Interviewer: What does an antibody face at a site where a greasy helical patch, with a tryptophan and a tyrosine, sits beside a cluster of acids and a few basic side chains?

Designer: It has to bury nonpolar surface in one place and pair charges in another, without putting like charges together. The target is a STAS domain protein from Enterobacteriaceae, and the binder is an antibody Fv with a heavy chain (HC) and a light chain (LC).

Interviewer: Here are the sequences, with each chain numbered sequentially.

Target: MTPQLTWTREADTLVLAGELDQDVLAPLWDARVEAMNGVTRIDLSQISRVDTGGLALLAHLVNQAKKQGNAVSLSGVNDKVYALAQLYNLPEDVLPRM

Starting binder: VH: EVQLQQSGPVLVKPGASVKISCKASGYTFTDFNMHWVRQSNGKSLEWIGRINPESGSTSYKHNFKDKASLTVDKSSSTAYMELHSLTSEDSAVYYCARSDYPYWGQGTTLTVSS VL: QAVVTQESALTTSPGETVTLTCRSSTGAAIFPPGVNWVQEKPDHLFTGLIAGNFIRLPGVPARFSGSLIGDKAALTITGAQTEDEAIYFCALLLDGVRVFGGGTKLTVL

A model of the two together, with the target as the first chain:
Amino acid sequence: MTPQLTWTREADTLVLAGELDQDVLAPLWDARVEAMNGVTRIDLSQISRVDTGGLALLAHLVNQAKKQGNAVSLSGVNDKVYALAQLYNLPEDVLPRM
Amino acid sequence: EVQLQQSGPVLVKPGASVKISCKASGYTFTDFNMHWVRQSNGKSLEWIGRINPESGSTSYKHNFKDKASLTVDKSSSTAYMELHSLTSEDSAVYYCARSDYPYWGQGTTLTVSS
Amino acid sequence: QAVVTQESALTTSPGETVTLTCRSSTGAAIFPPGVNWVQEKPDHLFTGLIAGNFIRLPGVPARFSGSLIGDKAALTITGAQTEDEAIYFCALLLDGVRVFGGGTKLTVL
Repeated sequence: MTPQLTWTREADTLVLAGELDQDVLAPLWDARVEAMNGVTRIDLSQISRVDTGGLALLAHLVNQAKKQGNAVSLSGVNDKVYALAQLYNLPEDVLPRM
Repeated sequence: EVQLQQSGPVLVKPGASVKISCKASGYTFTDFNMHWVRQSNGKSLEWIGRINPESGSTSYKHNFKDKASLTVDKSSSTAYMELHSLTSEDSAVYYCARSDYPYWGQGTTLTVSS
Repeated sequence: QAVVTQESALTTSPGETVTLTCRSSTGAAIFPPGVNWVQEKPDHLFTGLIAGNFIRLPGVPARFSGSLIGDKAALTITGAQTEDEAIYFCALLLDGVRVFGGGTKLTVL
């Protein structure tokens, strides 16, 4: 069985893969400080599923980095993620996209 | 318009099994997890579990893992919940709800009576 | 085994602002995914209002908003209307399990 949410570091990019939804967020949430250290980009191109819990996690990660003096942007936003963000009318300053 | 249409009310005897259906329309069925919740005594809500309709992966509240079996049929955009070894304590209204709970089915009343 | 606590009943009037609260009995911090708020109207008519603490779900009027106040999640109705008379449930994710509160009956007189 493929892990439901995984993350890897590629230089200054945090690459997320799998499902970004409420049932699977806890491991990344617990590791968030170490995972986000030095990150300026979160790549979502390998995310296949998202819900509001996943969007809330992303918004928190962006805000945490912002409070630490880092600018973080999202890349690789696929059609499913984009449609959900638009459907829920999330402001650009909550989920800054490239 | 998103709709979740559930199968009709069921009256069964203790020990029986029942399969409740939830047909989805108005969105891409495989894009969202489907959750199941029951309401007992007209007020208490209890989460039963959820299914990922793309992969078939399931999660259950621990007291339901031997009581409920969640499946989907992608071709008909329909989620199913089978309930096993029913007792009178399982009498409730059962709902399907799309992940984040924006849309709910109309409910299926299950009555288990000897 | 944690439970989710809500006010049992609240009364408001049309045009007033009312706030409903939701918390874990243990006082645990609300993580992502955050709180869900659901409205039940007569004849078991359920609709979702809020997910992720603050995200209004599709079709939900702007008078509904979600927030956090300490260890509580809050649902605020700004300018309550008579059709807002309903039962409001919250749900939290506690130890990997979605747990609903007992519901708050809101009366609008």

Designer: Every structure and every binding effect discussed here is a model prediction, not an experimental finding, and whether any of these designs really binds is unknown.

Interviewer: The first mutant carries two HC edits, D31L in CDR-H1 and R50S in CDR-H2. How does it fare?

Designer: It ranks lower than the starting design, which remains the current lead. HC Asp31 had a salt bridge with the target's Lys80, and HC Arg50 had one with the target's Asp23. The model places neither Leu31 nor Ser50 with confidence. Losing both charged partners probably hurts, though the pair can't be split.

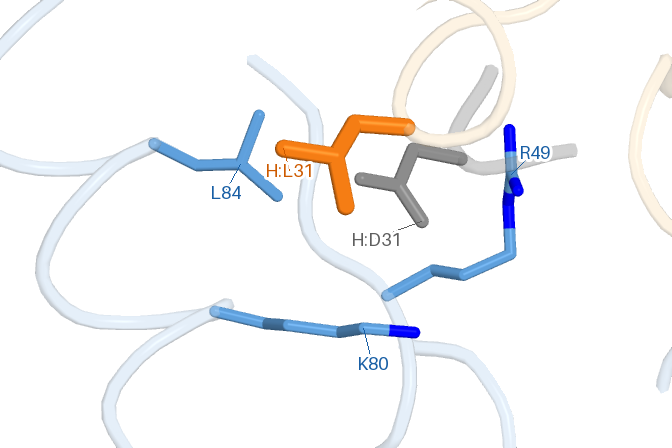
Close-up of HC D31L with the target's Arg49, Lys80 and Leu84; the old side chain is gray, the new one orange and the target's residues blue. In every panel, a dashed line is a polar contact in that particular model; only those that persist from model to model count as bonds in the text.

Interviewer: Next is E54Y, in CDR-H2 of the HC.

Designer: Predicted affinity hardly moves, so the edit is not kept. Glu54 makes only marginal contact with the target's Arg49, while Tyr54 lies against it. An aromatic ring can rest on an arginine, which may make up for the lost negative charge.

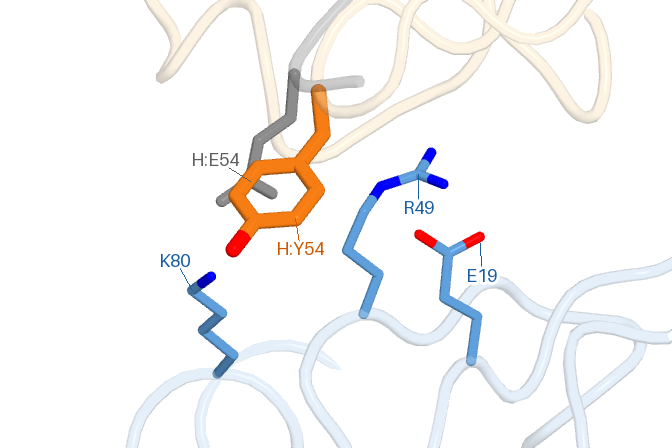
Close-up of HC E54Y with the target's Glu19, Arg49 and Lys80.

Interviewer: Then a mutant with D100G in CDR-H3 of the HC and P33F in CDR-L1 of the LC.

Designer: It is computed to be favorable and becomes the current lead. HC Asp100 hydrogen-bonds to the target's Thr52 but sits near Asp51, a like charge; Gly100 gives up nearly all contact. LC Pro33 touches only the target's Gln22, whereas Phe33 packs against Trp29, Ala56, Leu57 and His60. The larger nonpolar contact is a likely source of the gain, but the edits came together.

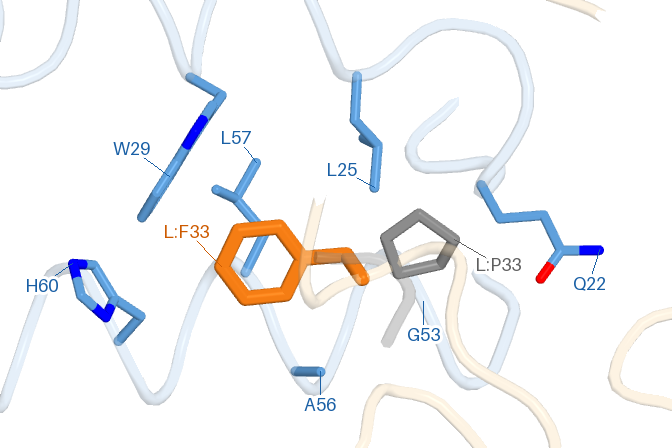
Close-up of LC P33F with the target's Gln22, Leu25, Trp29, Gly53, Ala56, Leu57 and His60.

Interviewer: What about F32L in CDR-H1 of the HC?

Designer: It comes out level with the current lead, which stays. Phe32 had a backbone hydrogen bond to the target's Arg49; Leu32 instead packs against Asp51. Both side chains are nonpolar, so the swap may simply be a mild one.

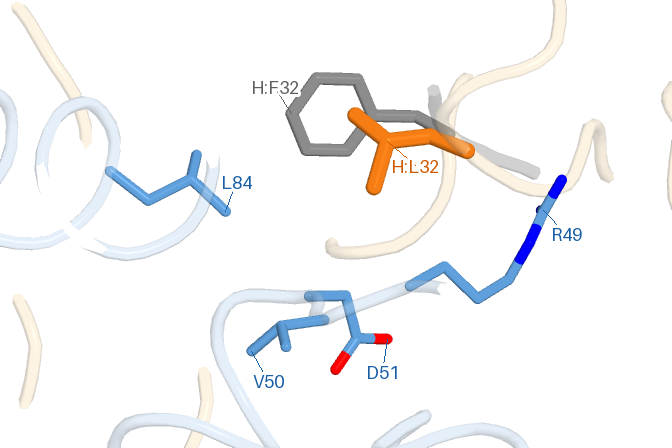
Close-up of HC F32L with the target's Arg49, Val50, Asp51 and Leu84.

Interviewer: Now two LC edits: F33P, which restores the original CDR-L1 residue, and R98W in CDR-L3.

Designer: The mutant is predicted to diminish binding by a wide margin and is dropped. Phe33 had its broad nonpolar contact, and LC Arg98 had a salt bridge with the target's Asp23. Neither replacement gets a trustworthy position in the model. Tryptophan can't supply the positive charge that Asp23 had, but the loss can't be divided between the edits.

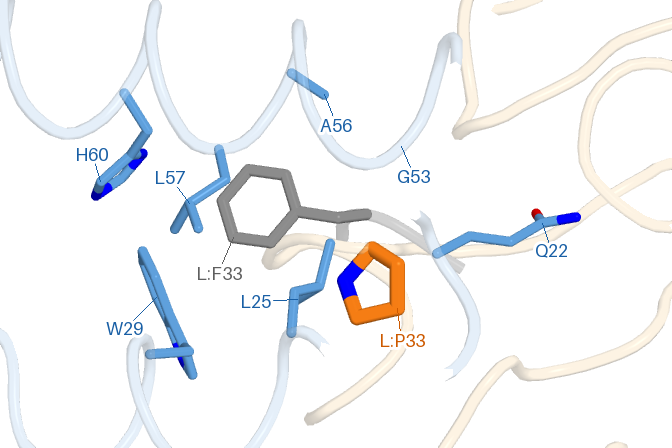
Close-up of LC F33P with the target's Gln22, Leu25, Trp29, Gly53, Ala56, Leu57 and His60.

Interviewer: F33P in the LC again, this time with N33D in CDR-H1 of the HC?

Designer: That is also computed to be strongly unfavorable, and the current lead holds. HC Asn33 hydrogen-bonds to the target's Asp21 and Arg49. Asp33 forms a salt bridge with Arg49 but brings a like charge close to Asp21 and Asp23. LC Pro33 is back to touching Gln22 alone. Charge repulsion is a plausible cost, though the lost phenylalanine may matter as much.

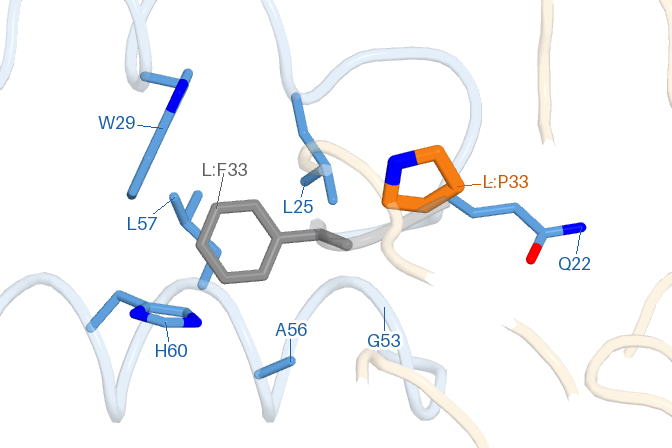
Close-up of LC F33P, in the mutant that also has HC N33D, with the target's Gln22, Leu25, Trp29, Gly53, Ala56, Leu57 and His60.

Interviewer: The next mutant has G100R in the HC and F33W in the LC.

Designer: It ranks about level, so neither edit is carried forward. HC Arg100 gains salt bridges with the target's Asp23 and Asp51, but the neighboring HC Ser99 loses its hydrogen bond to Asp51. LC Trp33 still covers Trp29, Ala56 and Leu57, and adds Leu25, Ala26 and Gln22. Both rings are large and aromatic, which may be why the exchange is tolerated.

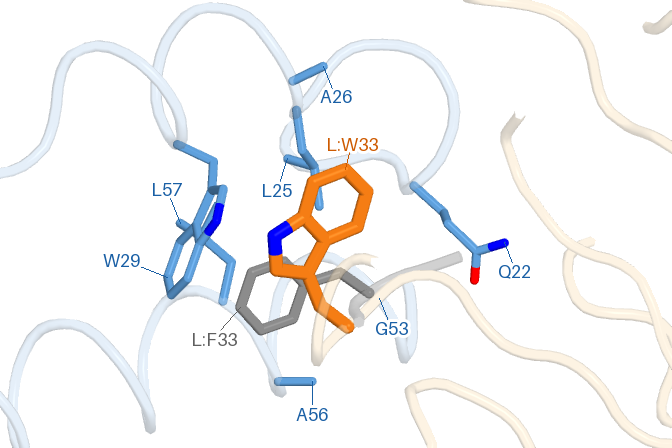
Close-up of LC F33W with the target's Gln22, Leu25, Ala26, Trp29, Gly53, Ala56 and Leu57.

Interviewer: And D31Q with N33W, both in CDR-H1 of the HC?

Designer: Predicted affinity falls, and the current lead stays. Gln31 keeps the backbone hydrogen bond to the target's Arg49 but loses the salt bridge with Lys80. Trp33 trades its hydrogen bonds to Asp21 and Arg49 for contact with Gln4 and Glu19. A neutral glutamine can't pair with the lysine's charge, a likely but unisolated part of the loss.

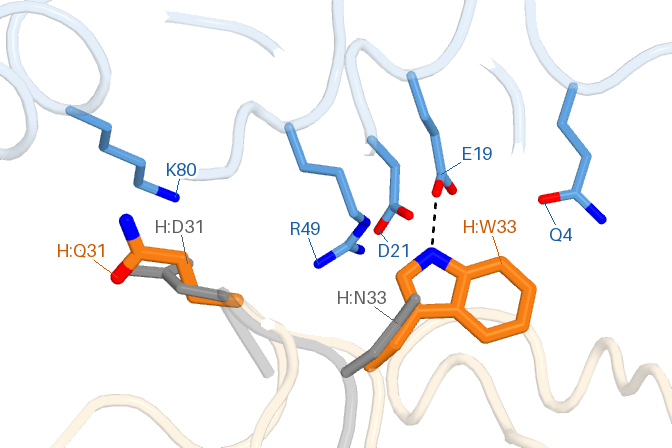
Close-up of HC D31Q and N33W with the target's Gln4, Glu19, Asp21, Arg49 and Lys80.

Interviewer: P32I, in CDR-L1 of the LC, comes alone.

Designer: It ranks far lower and is rejected. Yet both Pro32 and Ile32 pack against the target's Trp29, so the contacts don't explain the drop. Proline's ring restricts the backbone, and the loop may depend on that.

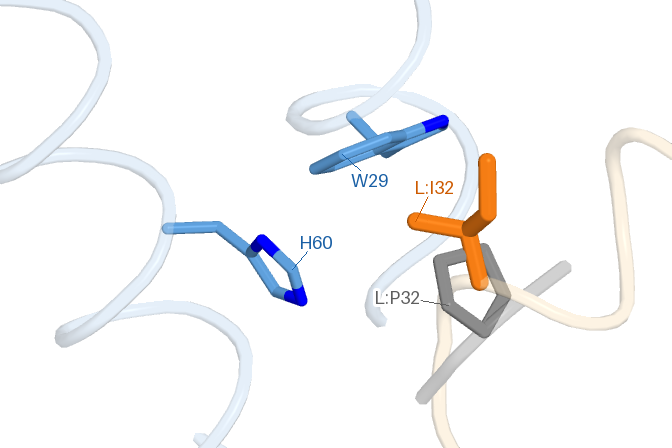
Close-up of LC P32I with the target's Trp29 and His60.

Interviewer: Does P58W, in CDR-L2 of the LC, change anything?

Designer: Very little is predicted to change, and the current lead keeps Pro58. The proline packs against the target's Tyr88, the tryptophan against its neighbor Leu87. One nonpolar contact seems to replace another.

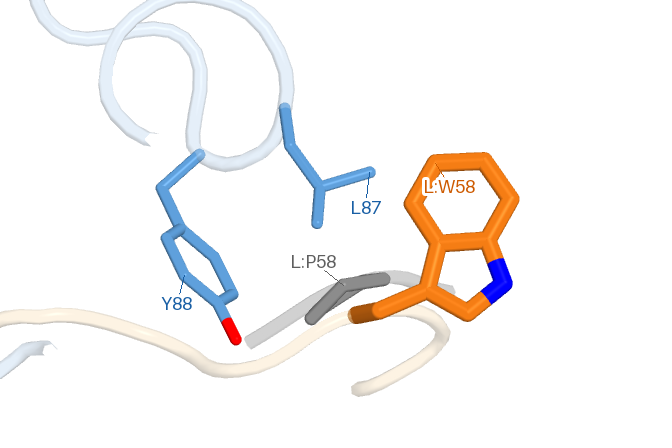
Close-up of LC P58W with the target's Leu87 and Tyr88.

Interviewer: Two more CDR-L2 edits in the LC arrive together, G52R and F54T.

Designer: They are computed to be heavily unfavorable, so both are discarded. Gly52 sits at the edge of the target's Ala56, and Phe54 packs on that same alanine. The model is unsure where either new side chain goes. Threonine is smaller and more polar than phenylalanine, a poorer match for a nonpolar spot, but the bulky Arg52 could be equally to blame.

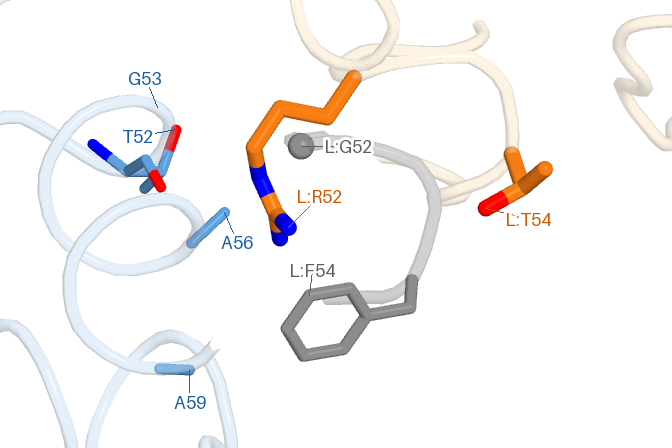
Close-up of LC G52R and F54T with the target's Thr52, Gly53, Ala56 and Ala59.

Interviewer: Back to CDR-H2 of the HC, with R50F and N52H.

Designer: This mutant is predicted to weaken binding, and the current lead is unchanged. Arg50 has a salt bridge with the target's Asp23; Phe50 only leans against that acid. His52 keeps the hydrogen bond to Glu19 and adds contact with Pro3. The lost charge pair at position 50 is the likelier problem, though nothing here isolates it.

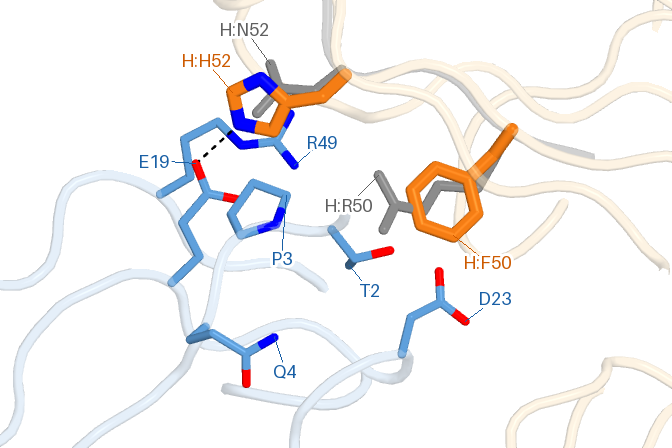
Close-up of HC R50F and N52H with the target's Thr2, Pro3, Gln4, Glu19, Asp23 and Arg49.

Interviewer: In CDR-H3 of the HC, S99E is paired with G100D, which restores the original aspartate.

Designer: Predicted affinity rises, and this mutant becomes the current lead. Ser99 had a hydrogen bond to the target's Asp51. Glu99 forms a salt bridge with Arg49, despite sitting near Asp51's like charge, and Asp100 hydrogen-bonds to Gln22 and Thr52. The new charge pair may help, but the edits can't be separated.

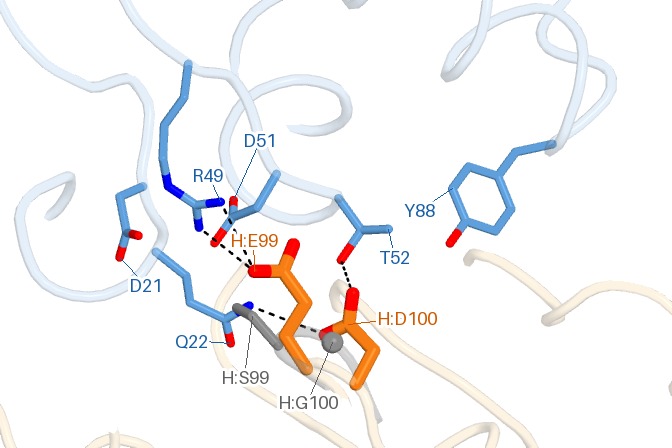
Close-up of HC S99E and G100D with the target's Asp21, Gln22, Arg49, Asp51, Thr52 and Tyr88.

Interviewer: P102Y lies in the same HC loop. What does it do?

Designer: It is predicted to boost binding greatly, and it is the new current lead. Neither Pro102 nor Tyr102 has a lasting contact with the target, so any benefit must be indirect. Elsewhere, HC Arg50 gains a salt bridge with the target's Asp21 and HC Asn52 a hydrogen bond to Arg49, while the salt bridges from HC Asp31 to Lys80 and HC Glu99 to Arg49 disappear. Tyrosine may reshape the loop, but the contacts don't settle it.

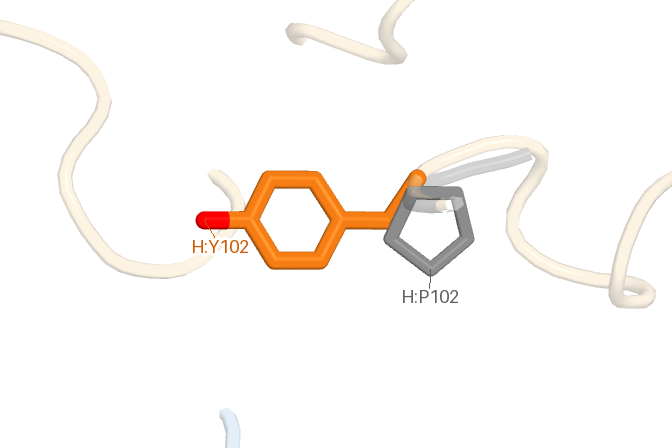
Close-up of HC P102Y, with the old binder laid onto the new pose; no target residue is close enough to be drawn.

Interviewer: Next, F54L in CDR-L2 and G96R in CDR-L3, both in the LC.

Designer: The result is a near tie, so the current lead stands. Phe54 packs on the target's Ala56, Ala59, His60 and Val94; Leu54 keeps only Ala59 and His60. Arg96 adds a hydrogen bond to the backbone of Asp23. Leucine is still nonpolar, which may soften the loss of the ring.

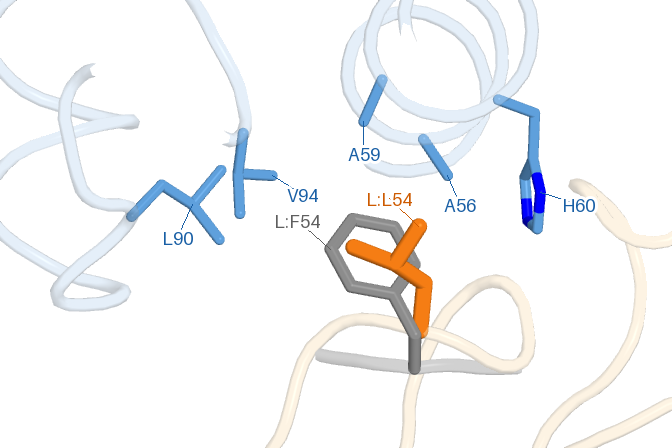
Close-up of LC F54L with the target's Ala56, Ala59, His60, Leu90 and Val94.

Interviewer: And P32V, at the LC position where isoleucine was tried?

Designer: It ranks much lower, and the proline stays. Pro32 packs against the target's Trp29 and His60, while Val32 only grazes Trp29. As with isoleucine, losing proline's rigidity is a possible cause.

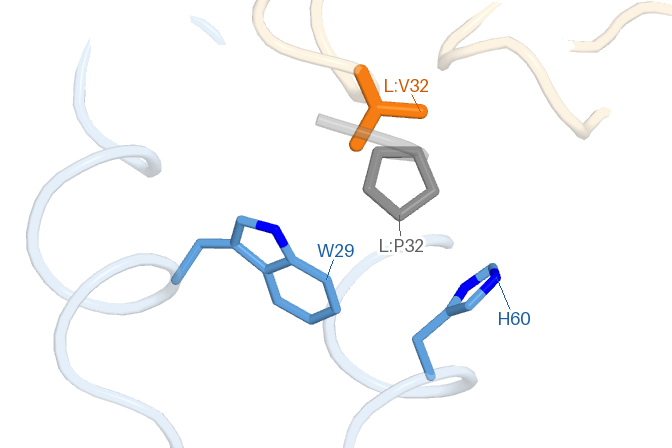
Close-up of LC P32V with the target's Trp29 and His60.

Interviewer: So which design leads overall?

Designer: The P102Y mutant, computed to be far better than the start. It differs by P33F in the LC and by S99E and P102Y in the HC; HC Asp100 is back to the starting residue.

Overall best binder: VH: EVQLQQSGPVLVKPGASVKISCKASGYTFTDFNMHWVRQSNGKSLEWIGRINPESGSTSYKHNFKDKASLTVDKSSSTAYMELHSLTSEDSAVYYCAREDYYYWGQGTTLTVSS VL: QAVVTQESALTTSPGETVTLTCRSSTGAAIFPFGVNWVQEKPDHLFTGLIAGNFIRLPGVPARFSGSLIGDKAALTITGAQTEDEAIYFCALLLDGVRVFGGGTKLTVL

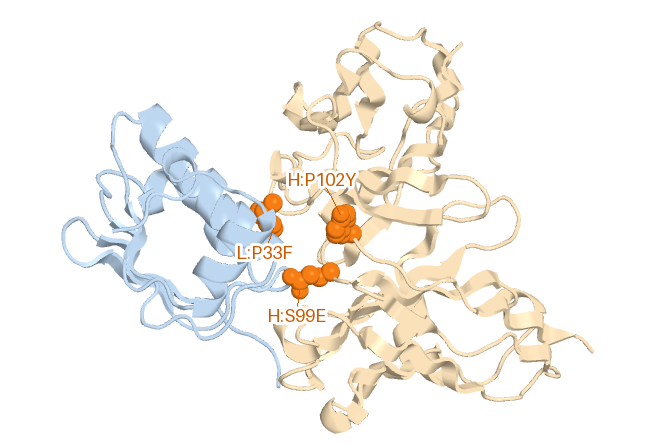
The whole final complex, with the target pale blue, the binder pale orange and the side chains that differ from the start shown as orange spheres.

Interviewer: What does this target want from a binder?

Designer: On the LC side, the predictions favor a large aromatic at position 33, over the target's Trp29, Ala56 and Leu57. Phenylalanine serves, tryptophan looks comparable, and both mutants that returned to proline fell sharply, each with a second edit. Position 32 is the clearest case for proline, since isoleucine and valine each failed alone. Position 54 appears to want a nonpolar side chain, and position 58 accepts proline or tryptophan.

On the HC side, keep a positive charge at position 50 for Asp21 and Asp23, and asparagine at 33, where an added acid risks repulsion. Both lessons rest on paired edits. So does the case for Asp31, which is weaker still because the best design lacks its salt bridge with Lys80. Glu99 and Asp100 are favored as a pair, while positions 32 and 54 tolerate change. Tyr102 has strong support as a single edit, without a contact to explain it. Above all, avoid trading away the LC's nonpolar packing or leaving the target's acids without a positive partner.